Reshaping a minibinder for a Pseudonocardia oxidoreductase

The binder covers a largely hydrophobic surface of a deazaflavin-dependent oxidoreductase (nitroreductase family) from Pseudonocardia. This surface consists of a helical stretch near the N-terminus edged with basic side chains, the loop that follows it, and part of a later helix.

Target sequence: MAARKTGTPPRWLKPMNRVLMGVQRLGLGMKELPVLTVPGRRSGEPRYTPVSVLHLDGQRYLLVGYPGADWGRNARAAGRGTLSVGRTAEPVRLIELDAQAALPVLREWPVAFEQGAGMMRDAGVVEAVTPEAFEKIAGVCPVFRIEADPGPAGTDR

The starting binder has 94 residues and three helices: SRESEVKKIAAEVIEDIDELSNEEVIQFLQFQLYFIRQAARNGNPKLARVLKRILDIVIEYMLKKNPDDPEVRKKLEKILAEADAVEEAVKAQQ

The predicted pose of the binder on its target:
């Protein structure tokens, strides 16, 4: 049997994402775990991923915690997406940070999201759930800043 | 109806968990319990109830799938008891 690859998401995350997408369809959402929609870079079809959003110094950020995950590559290629909680949808731009700019976000991530950081440690992405260990994935795991991407000014008529 | 939609979600989940080991399903249920707790903590009892109902359906399926495995059954029943406790605590706060 082949060994499990370092940095791949745990297999049980797939049914968990089914739960989260399902409750989203019912108009029920969790503010701390919104759903990001981006087009697939090859197919163009919408792809849905529950994400943690870090709020730091008045800005919002995403971390691609599993470097093998397609959503990070799709987000990089698209540079935009939709961030949804329940029935609320916000169009956003996704600005990838360089490694230096990512450091404050990476240091704070294990403090803000201890459970998710533990999953990354268990998958071998980081050695520990600490700011120091997370600094080491700068330039390895993409970090995006989220900016509002409003549509045409003020009218749907 | 909401119950009909909840059952559809649970069916999709069951399709995915049929590909998983019992230990992986236990990990999934433990993380779902975490989300139930978060929904309750954040004052979202509708979400907590829906997540709990999905968990109940999956645990019932897993208990039927594992009639002769006392270690797995014990873990499933423990998770269920903890989820029941969250539901009762939410009711007591209303």
């Amino acid at each position: 049997m082949a060994a499990r690859k370092t940095g791949t998401p745990p297999r049980w995350l797939k049914p968990m994402n089914r739960v989260l997408m399902g409750v989203q369809r019912l108009g029920l959402g969790m503010k701390e775990l919104p759903v990001l929609t981006v087009p697939g870079r090859r197919s163009g079809e919408p792809r849905y991923t529950p994400v943690s959003v870090l709020h730091l110094d008045g800005q919002r950020y995403l971390l691609v915690g599993y470097p093998g995950a397609d959503w990070g590559r799709n987000a990089r290629a698209a540079g935009r997406g939709t961030l949804s909680v329940g029935r609320t949808a916000e169009p956003v731009r996704l600005i990838e940070l360089d490694a230096q700019a990512a450091l404050p976000v990476l240091r704070e991530w294990p403090v803000a999201f201890e459970q998710g950081a533990g999953m990354m440690r268990d998958a071998g992405v980081v050695e520990a759930v600490t700011p120091e260990a997370f600094e080491k994935i700068a330039g390895v795991c993409p970090v995006f800043r989220i900016e509002a991407d409003p549509g045409p000014a003020g009218t749907d008529r | 109806s909401r119950e009909s939609e909840v059952k559809k979600i649970a069916a999709e989940v069951i399709e995915d968990i049929d590909e998983l080991s019992n230990e992986e399903v236990i990990q999934f249920l433990q993380f779902q319990l975490y989300f139930i707790r978060q929904a309750a903590r954040n004052g979202n009892p509708k979400l907590a109830r829906v997540l709990k109902r999905i968990l109940d359906i999956v645990i019932e399926y897993m208990l039927k799938k594992n009639p002769d495995d006392p270690e797995v059954r014990k873990k499933l029943e423990k998770i269920l008891a903890e989820a029941d406790a969250v539901e009762e605590a939410v009711k007591a706060q209303q």

All structures and outcomes here are predictions from computation, with no laboratory measurement behind them. Each candidate is compared with the reference, the best design up to that point, and its replacements are carried forward only if it becomes the new reference.

Could you tell me whether E19->D improves affinity for the target? No, predicted affinity is steady. In the binder's first helix, either acid makes a backbone hydrogen bond with target R11, so side-chain length seems to matter little.

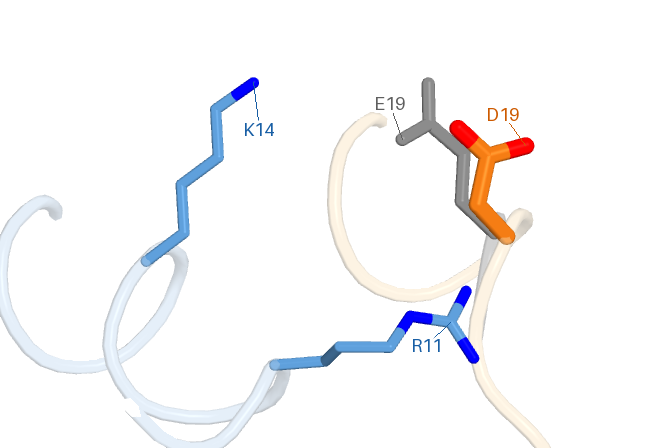
E19->D near target R11 and K14, with the old side chain gray, the new one orange and target residues blue. These views use one predicted model apiece and draw its polar contacts as dashes; the text counts only contacts that most of the models share.

Does L47->Y weaken the interaction? No, the modelled interaction tightens, and this candidate becomes the reference. In the third helix, tyrosine keeps leucine's contacts with target V23, L28 and M30 and adds G29. Binder E12 and V13 also gain contact with target R18, and V13 with V19, so the benefit may come from how the whole binder settles.

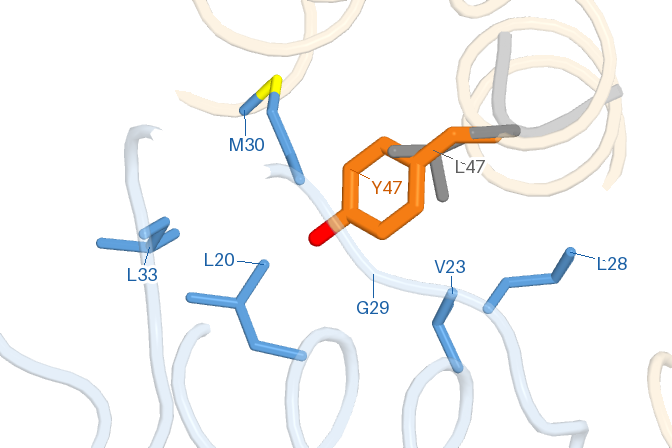
L47->Y among target L20, V23, L28, G29, M30 and L33.

Does N42->D do anything to binding at all? Not really, it is predicted to be neutral. This second-helix position gives up its hydrogen bond to target E32 and puts a like charge nearby, which suggests that the bond contributes little by itself.

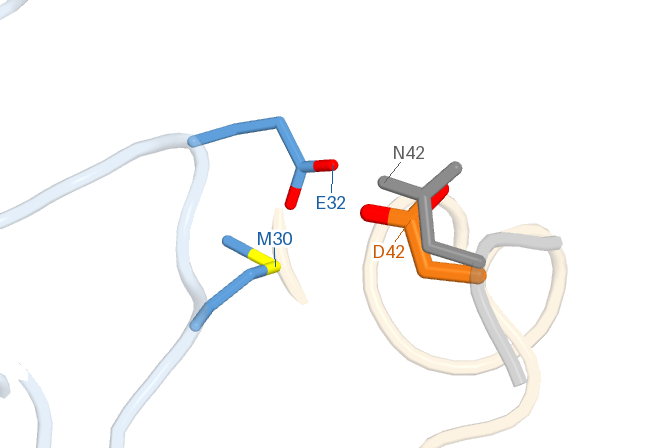
N42->D beside target M30 and E32.

Does I9->S + F35->Y leave binding better or worse than the reference? Neither; computed binding looks about equal. In the first helix, position 9 trades contact with target G22 and L26 for a hydrogen bond to R25. In the second, tyrosine keeps target M16 and L33 but loses L20. Gains elsewhere, including a salt bridge from binder E5 to target R25, may offset the losses.

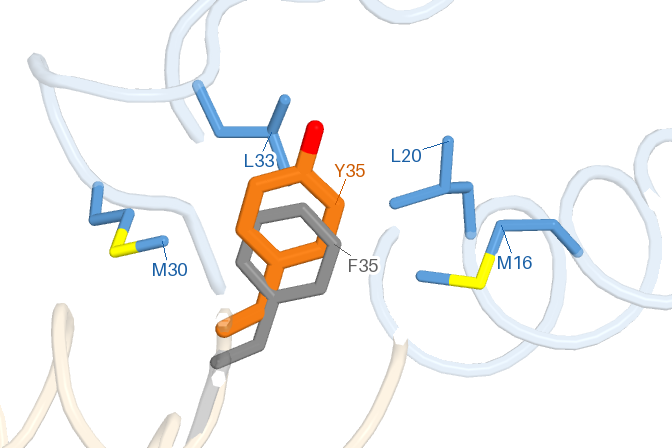
F35->Y with target M16, L20, M30 and L33.

What is the verdict on A39->S + I54->L: tighter, looser or the same? The same, by prediction. Serine, like alanine, only grazes target M30 from the second helix. In the third, isoleucine's contact with target V19 gives way to a light brush against V19 and V23, apparently a tolerable change.

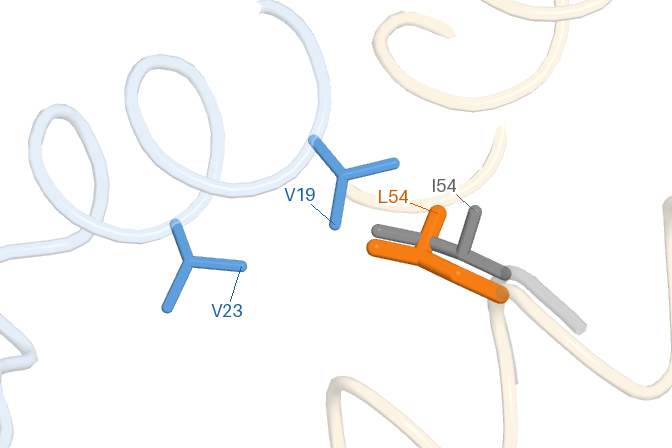
I54->L facing target V19 and V23.

Might E5->M + F35->Y improve affinity? No, expected affinity holds level. Methionine in the first helix rests against target L26, as glutamate does. This time tyrosine keeps target M16, L20 and L33 and adds M30, but the extra contact brings the pair no evident advantage.

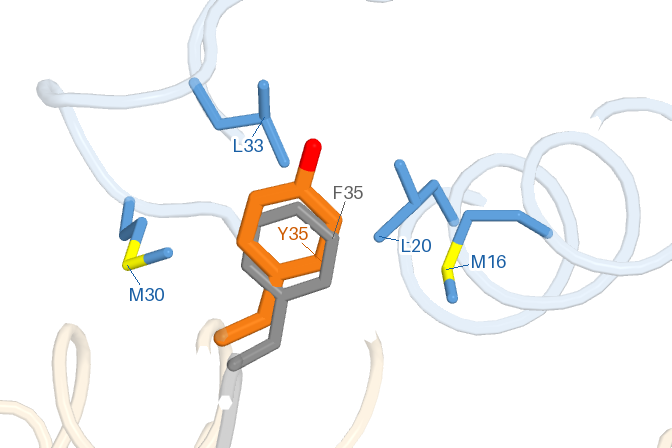
F35->Y amid target M16, L20, M30 and L33.

Does E24->L + L51->G weaken the interaction? Yes, it is predicted to weaken it. The second helix loses its salt bridge to target R11, with leucine only skimming R11 and W12. Glycine removes a light contact with target V19 and V23 and may destabilize the third helix, while first-helix contacts with target R18 and L26 also fall away. Either replacement could be responsible.

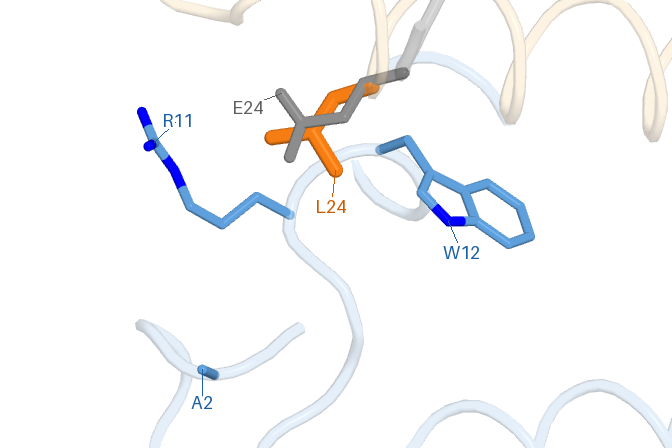
E24->L near target A2, R11 and W12.

Does D16->E have any effect on binding? Not really, the modelled effect is neutral. The longer acid still lies against target K14, P15 and R18 from the first helix, keeping the salt bridge to R18 but dropping the one to K14. That pairing with K14 seems dispensable.

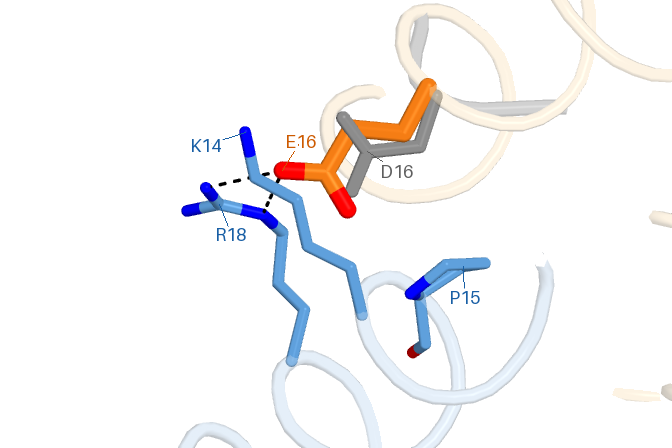
D16->E against target K14, P15 and R18.

Is binding better or worse with A39->W? Worse, the prediction says. Tryptophan meets target M30 more fully than alanine, but binder Q38 loses M30, N42 loses its hydrogen bond to target E32, and V13 loses target V19. The large ring probably crowds its neighbors away from the target.

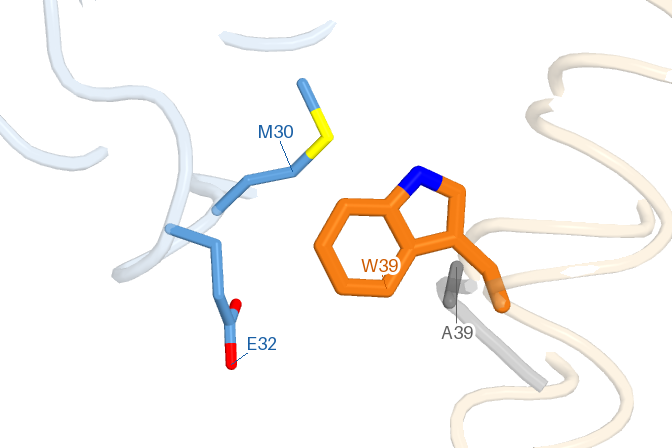
A39->W beside target M30 and E32.

Tighter, looser or the same with I9->M? The same, as computed. Methionine covers target G22 and L26 just as isoleucine does. The salt bridge from binder E12 to target R25 disappears at no apparent cost.

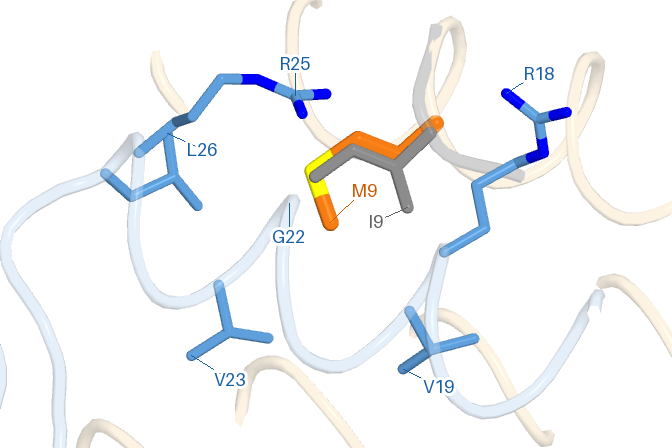
I9->M with target R18, V19, G22, V23, R25 and L26.

Can you say whether Y47->P raises affinity? No, predicted affinity stays about level. Proline retains target L28 and M30 but loses V23 and G29, and binder N44 and Q38 also lose their holds on that target loop. Binder K46 and L51 pick up target L28 and V23, perhaps compensating. The contacts do not explain why proline matches tyrosine when leucine falls short.

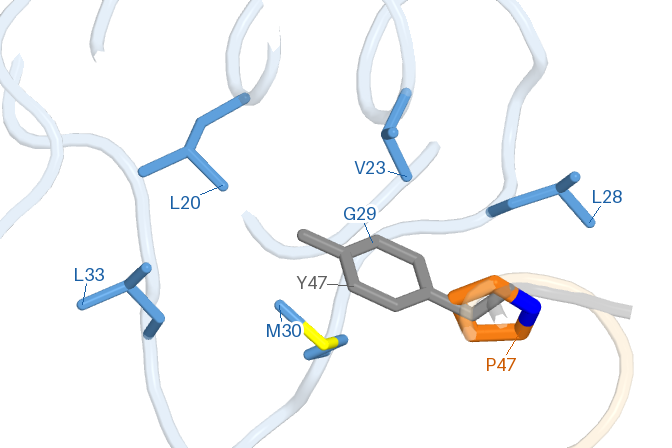
Y47->P among target L20, V23, L28, G29, M30 and L33.

Does A39->I + K46->R loosen the interaction? Yes, the computed interaction is weaker. Arginine in the third helix only brushes target L28, as lysine does. Isoleucine presses against target M30, and again binder Q38 loses M30 and N42 its bond to target E32. The resemblance to tryptophan points toward bulk at 39, although this pair does not isolate it.

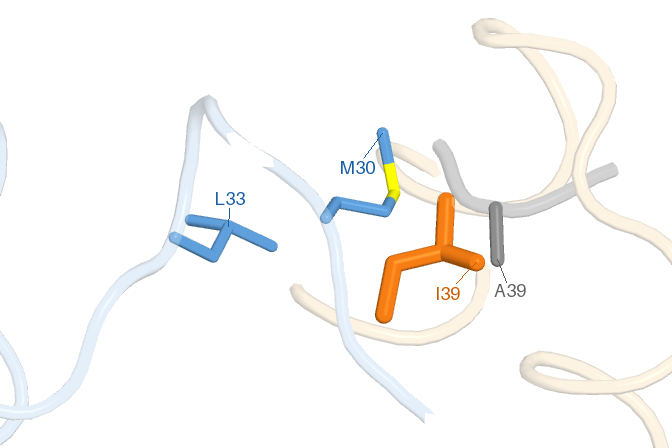
A39->I near target M30 and L33.

Does L20->D change binding at all? Yes, it is predicted to weaken it greatly. In the loop between the first two helices, leucine nestles against target R11 and W12. Aspartate forms a salt bridge with R11 but abandons W12, and binder I9, V13 and E19 lose contacts too. A charge pair seems a poor substitute for this nonpolar fit.

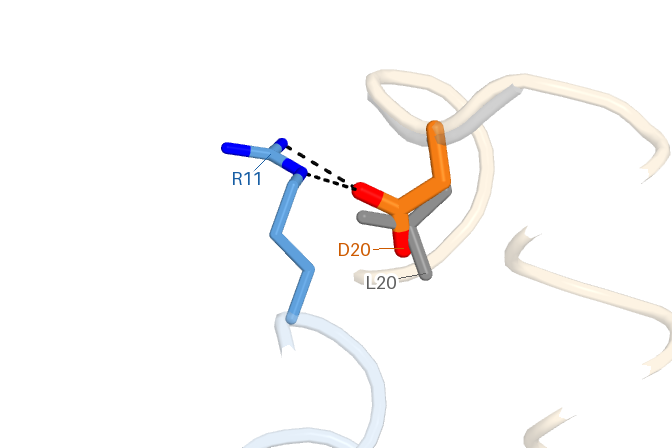
L20->D beside target R11, with the old binder laid onto the new pose.

Does D16->L leave the binder better or worse off? Better, by prediction, and this candidate becomes the reference. Leucine gives up the salt bridges to target K14 and R18 but still lies against both and against P15. Proline's ring and the long carbon stems of lysine and arginine plausibly suit a hydrophobic partner better than either acid, especially as exposed salt bridges compete with water.

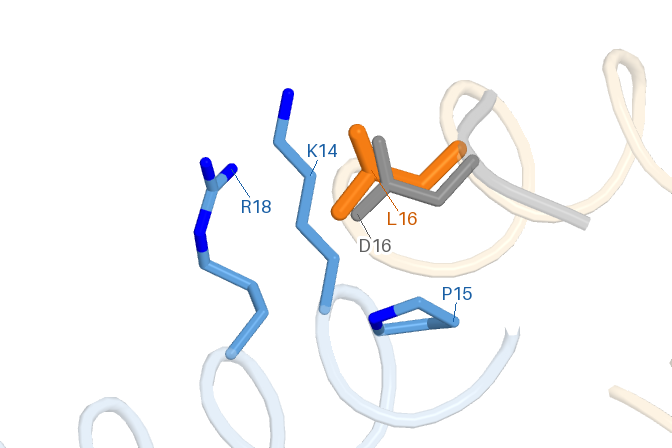
D16->L against target K14, P15 and R18.

What is the verdict on F31->N + Y34->F? Tighter in the model, making this candidate the reference. In the second helix, asparagine keeps target W12 and M16 but lets go of Q115 and M119, while position 34 still meets Q115 without its hydroxyl. Binder F35 gains target M30 and Q38 gains E32, suggesting that the helix seats better against the loop. Neither replacement can be credited alone.

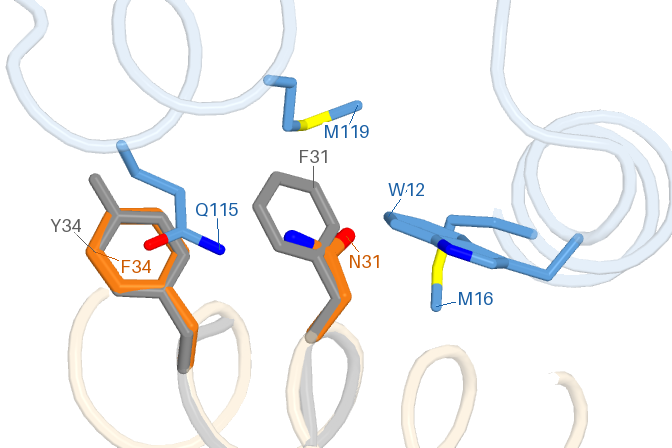
F31->N + Y34->F with target W12, M16, Q115 and M119.

Would L20->V improve affinity? No, predicted affinity drops. The shorter valine reaches target R11 but not W12. Binder N31 gains a hydrogen bond to target Q115 but loses M16, and F35 loses target L20. Being hydrophobic seems insufficient here without leucine's reach.

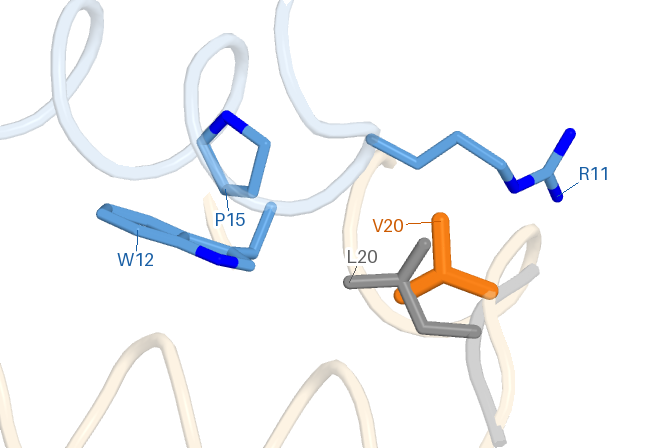
L20->V near target R11, W12 and P15.

Does L20->K weaken the interaction? Yes, the expected interaction is weaker. Lysine touches target R11 and P15 but sets a positive charge beside the arginine. It misses target W12, which also loses its hydrogen bond with binder Q27 and its contact with F28. Aspartate, valine and lysine all forfeit W12, making that loss a likely common cause.

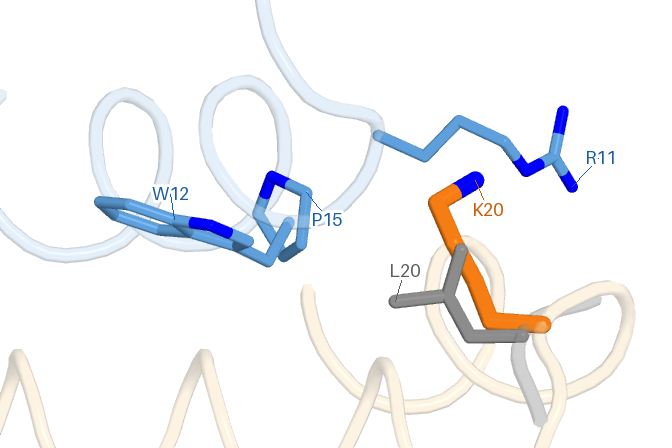
L20->K near target R11, W12 and P15.

Does K46->L do anything to binding? Not really, it is computed to be neutral. Leucine makes firmer contact with target L28 than lysine does, but binder Y47 and V50 already cover that residue, perhaps leaving little to gain.

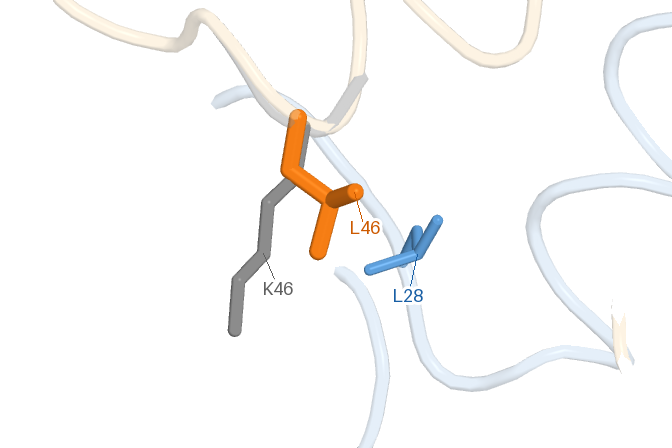
K46->L beside target L28.

The best design overall carries L47->Y + D16->L + F31->N + Y34->F. It is predicted to bind far better than the starting binder, and its modelled interface is a confident one.

Final sequence: SRESEVKKIAAEVIELIDELSNEEVIQFLQNQLFFIRQAARNGNPKYARVLKRILDIVIEYMLKKNPDDPEVRKKLEKILAEADAVEEAVKAQQ

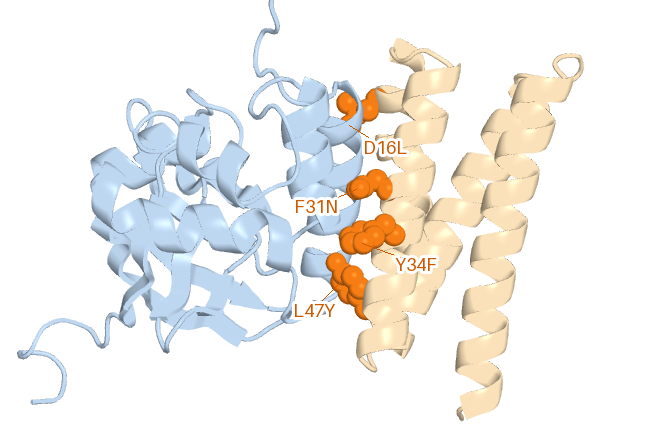
The whole final complex, with the target pale blue, the binder pale orange and side chains that differ from the start as orange spheres.

What does this target want from a binder? The predictions favor well-fitted nonpolar contact over extra charge pairs. The clearest preferences are leucine at binder position 20, against target R11 and W12, and leucine rather than an acid at 16, across target K14, P15 and R18. Binder F28 and F35 cover the hydrophobic stretch from target W12 to L33, although F28 is never varied and tyrosine is tolerated at 35. Tyrosine at binder 47 is favored over leucine against the target loop, with proline about its equal, and N31 and F34 are favored as a pair.

The predictions also favor a small side chain at binder 39, and keeping the acid E24 beside target R11 together with L51, since replacing both at once is costly. Positions 5, 9, 19, 42, 46 and 54 tolerate the replacements tried. The things to avoid are bulk at 39 and, above all, a charged or shorter side chain at 20 that lets go of target W12.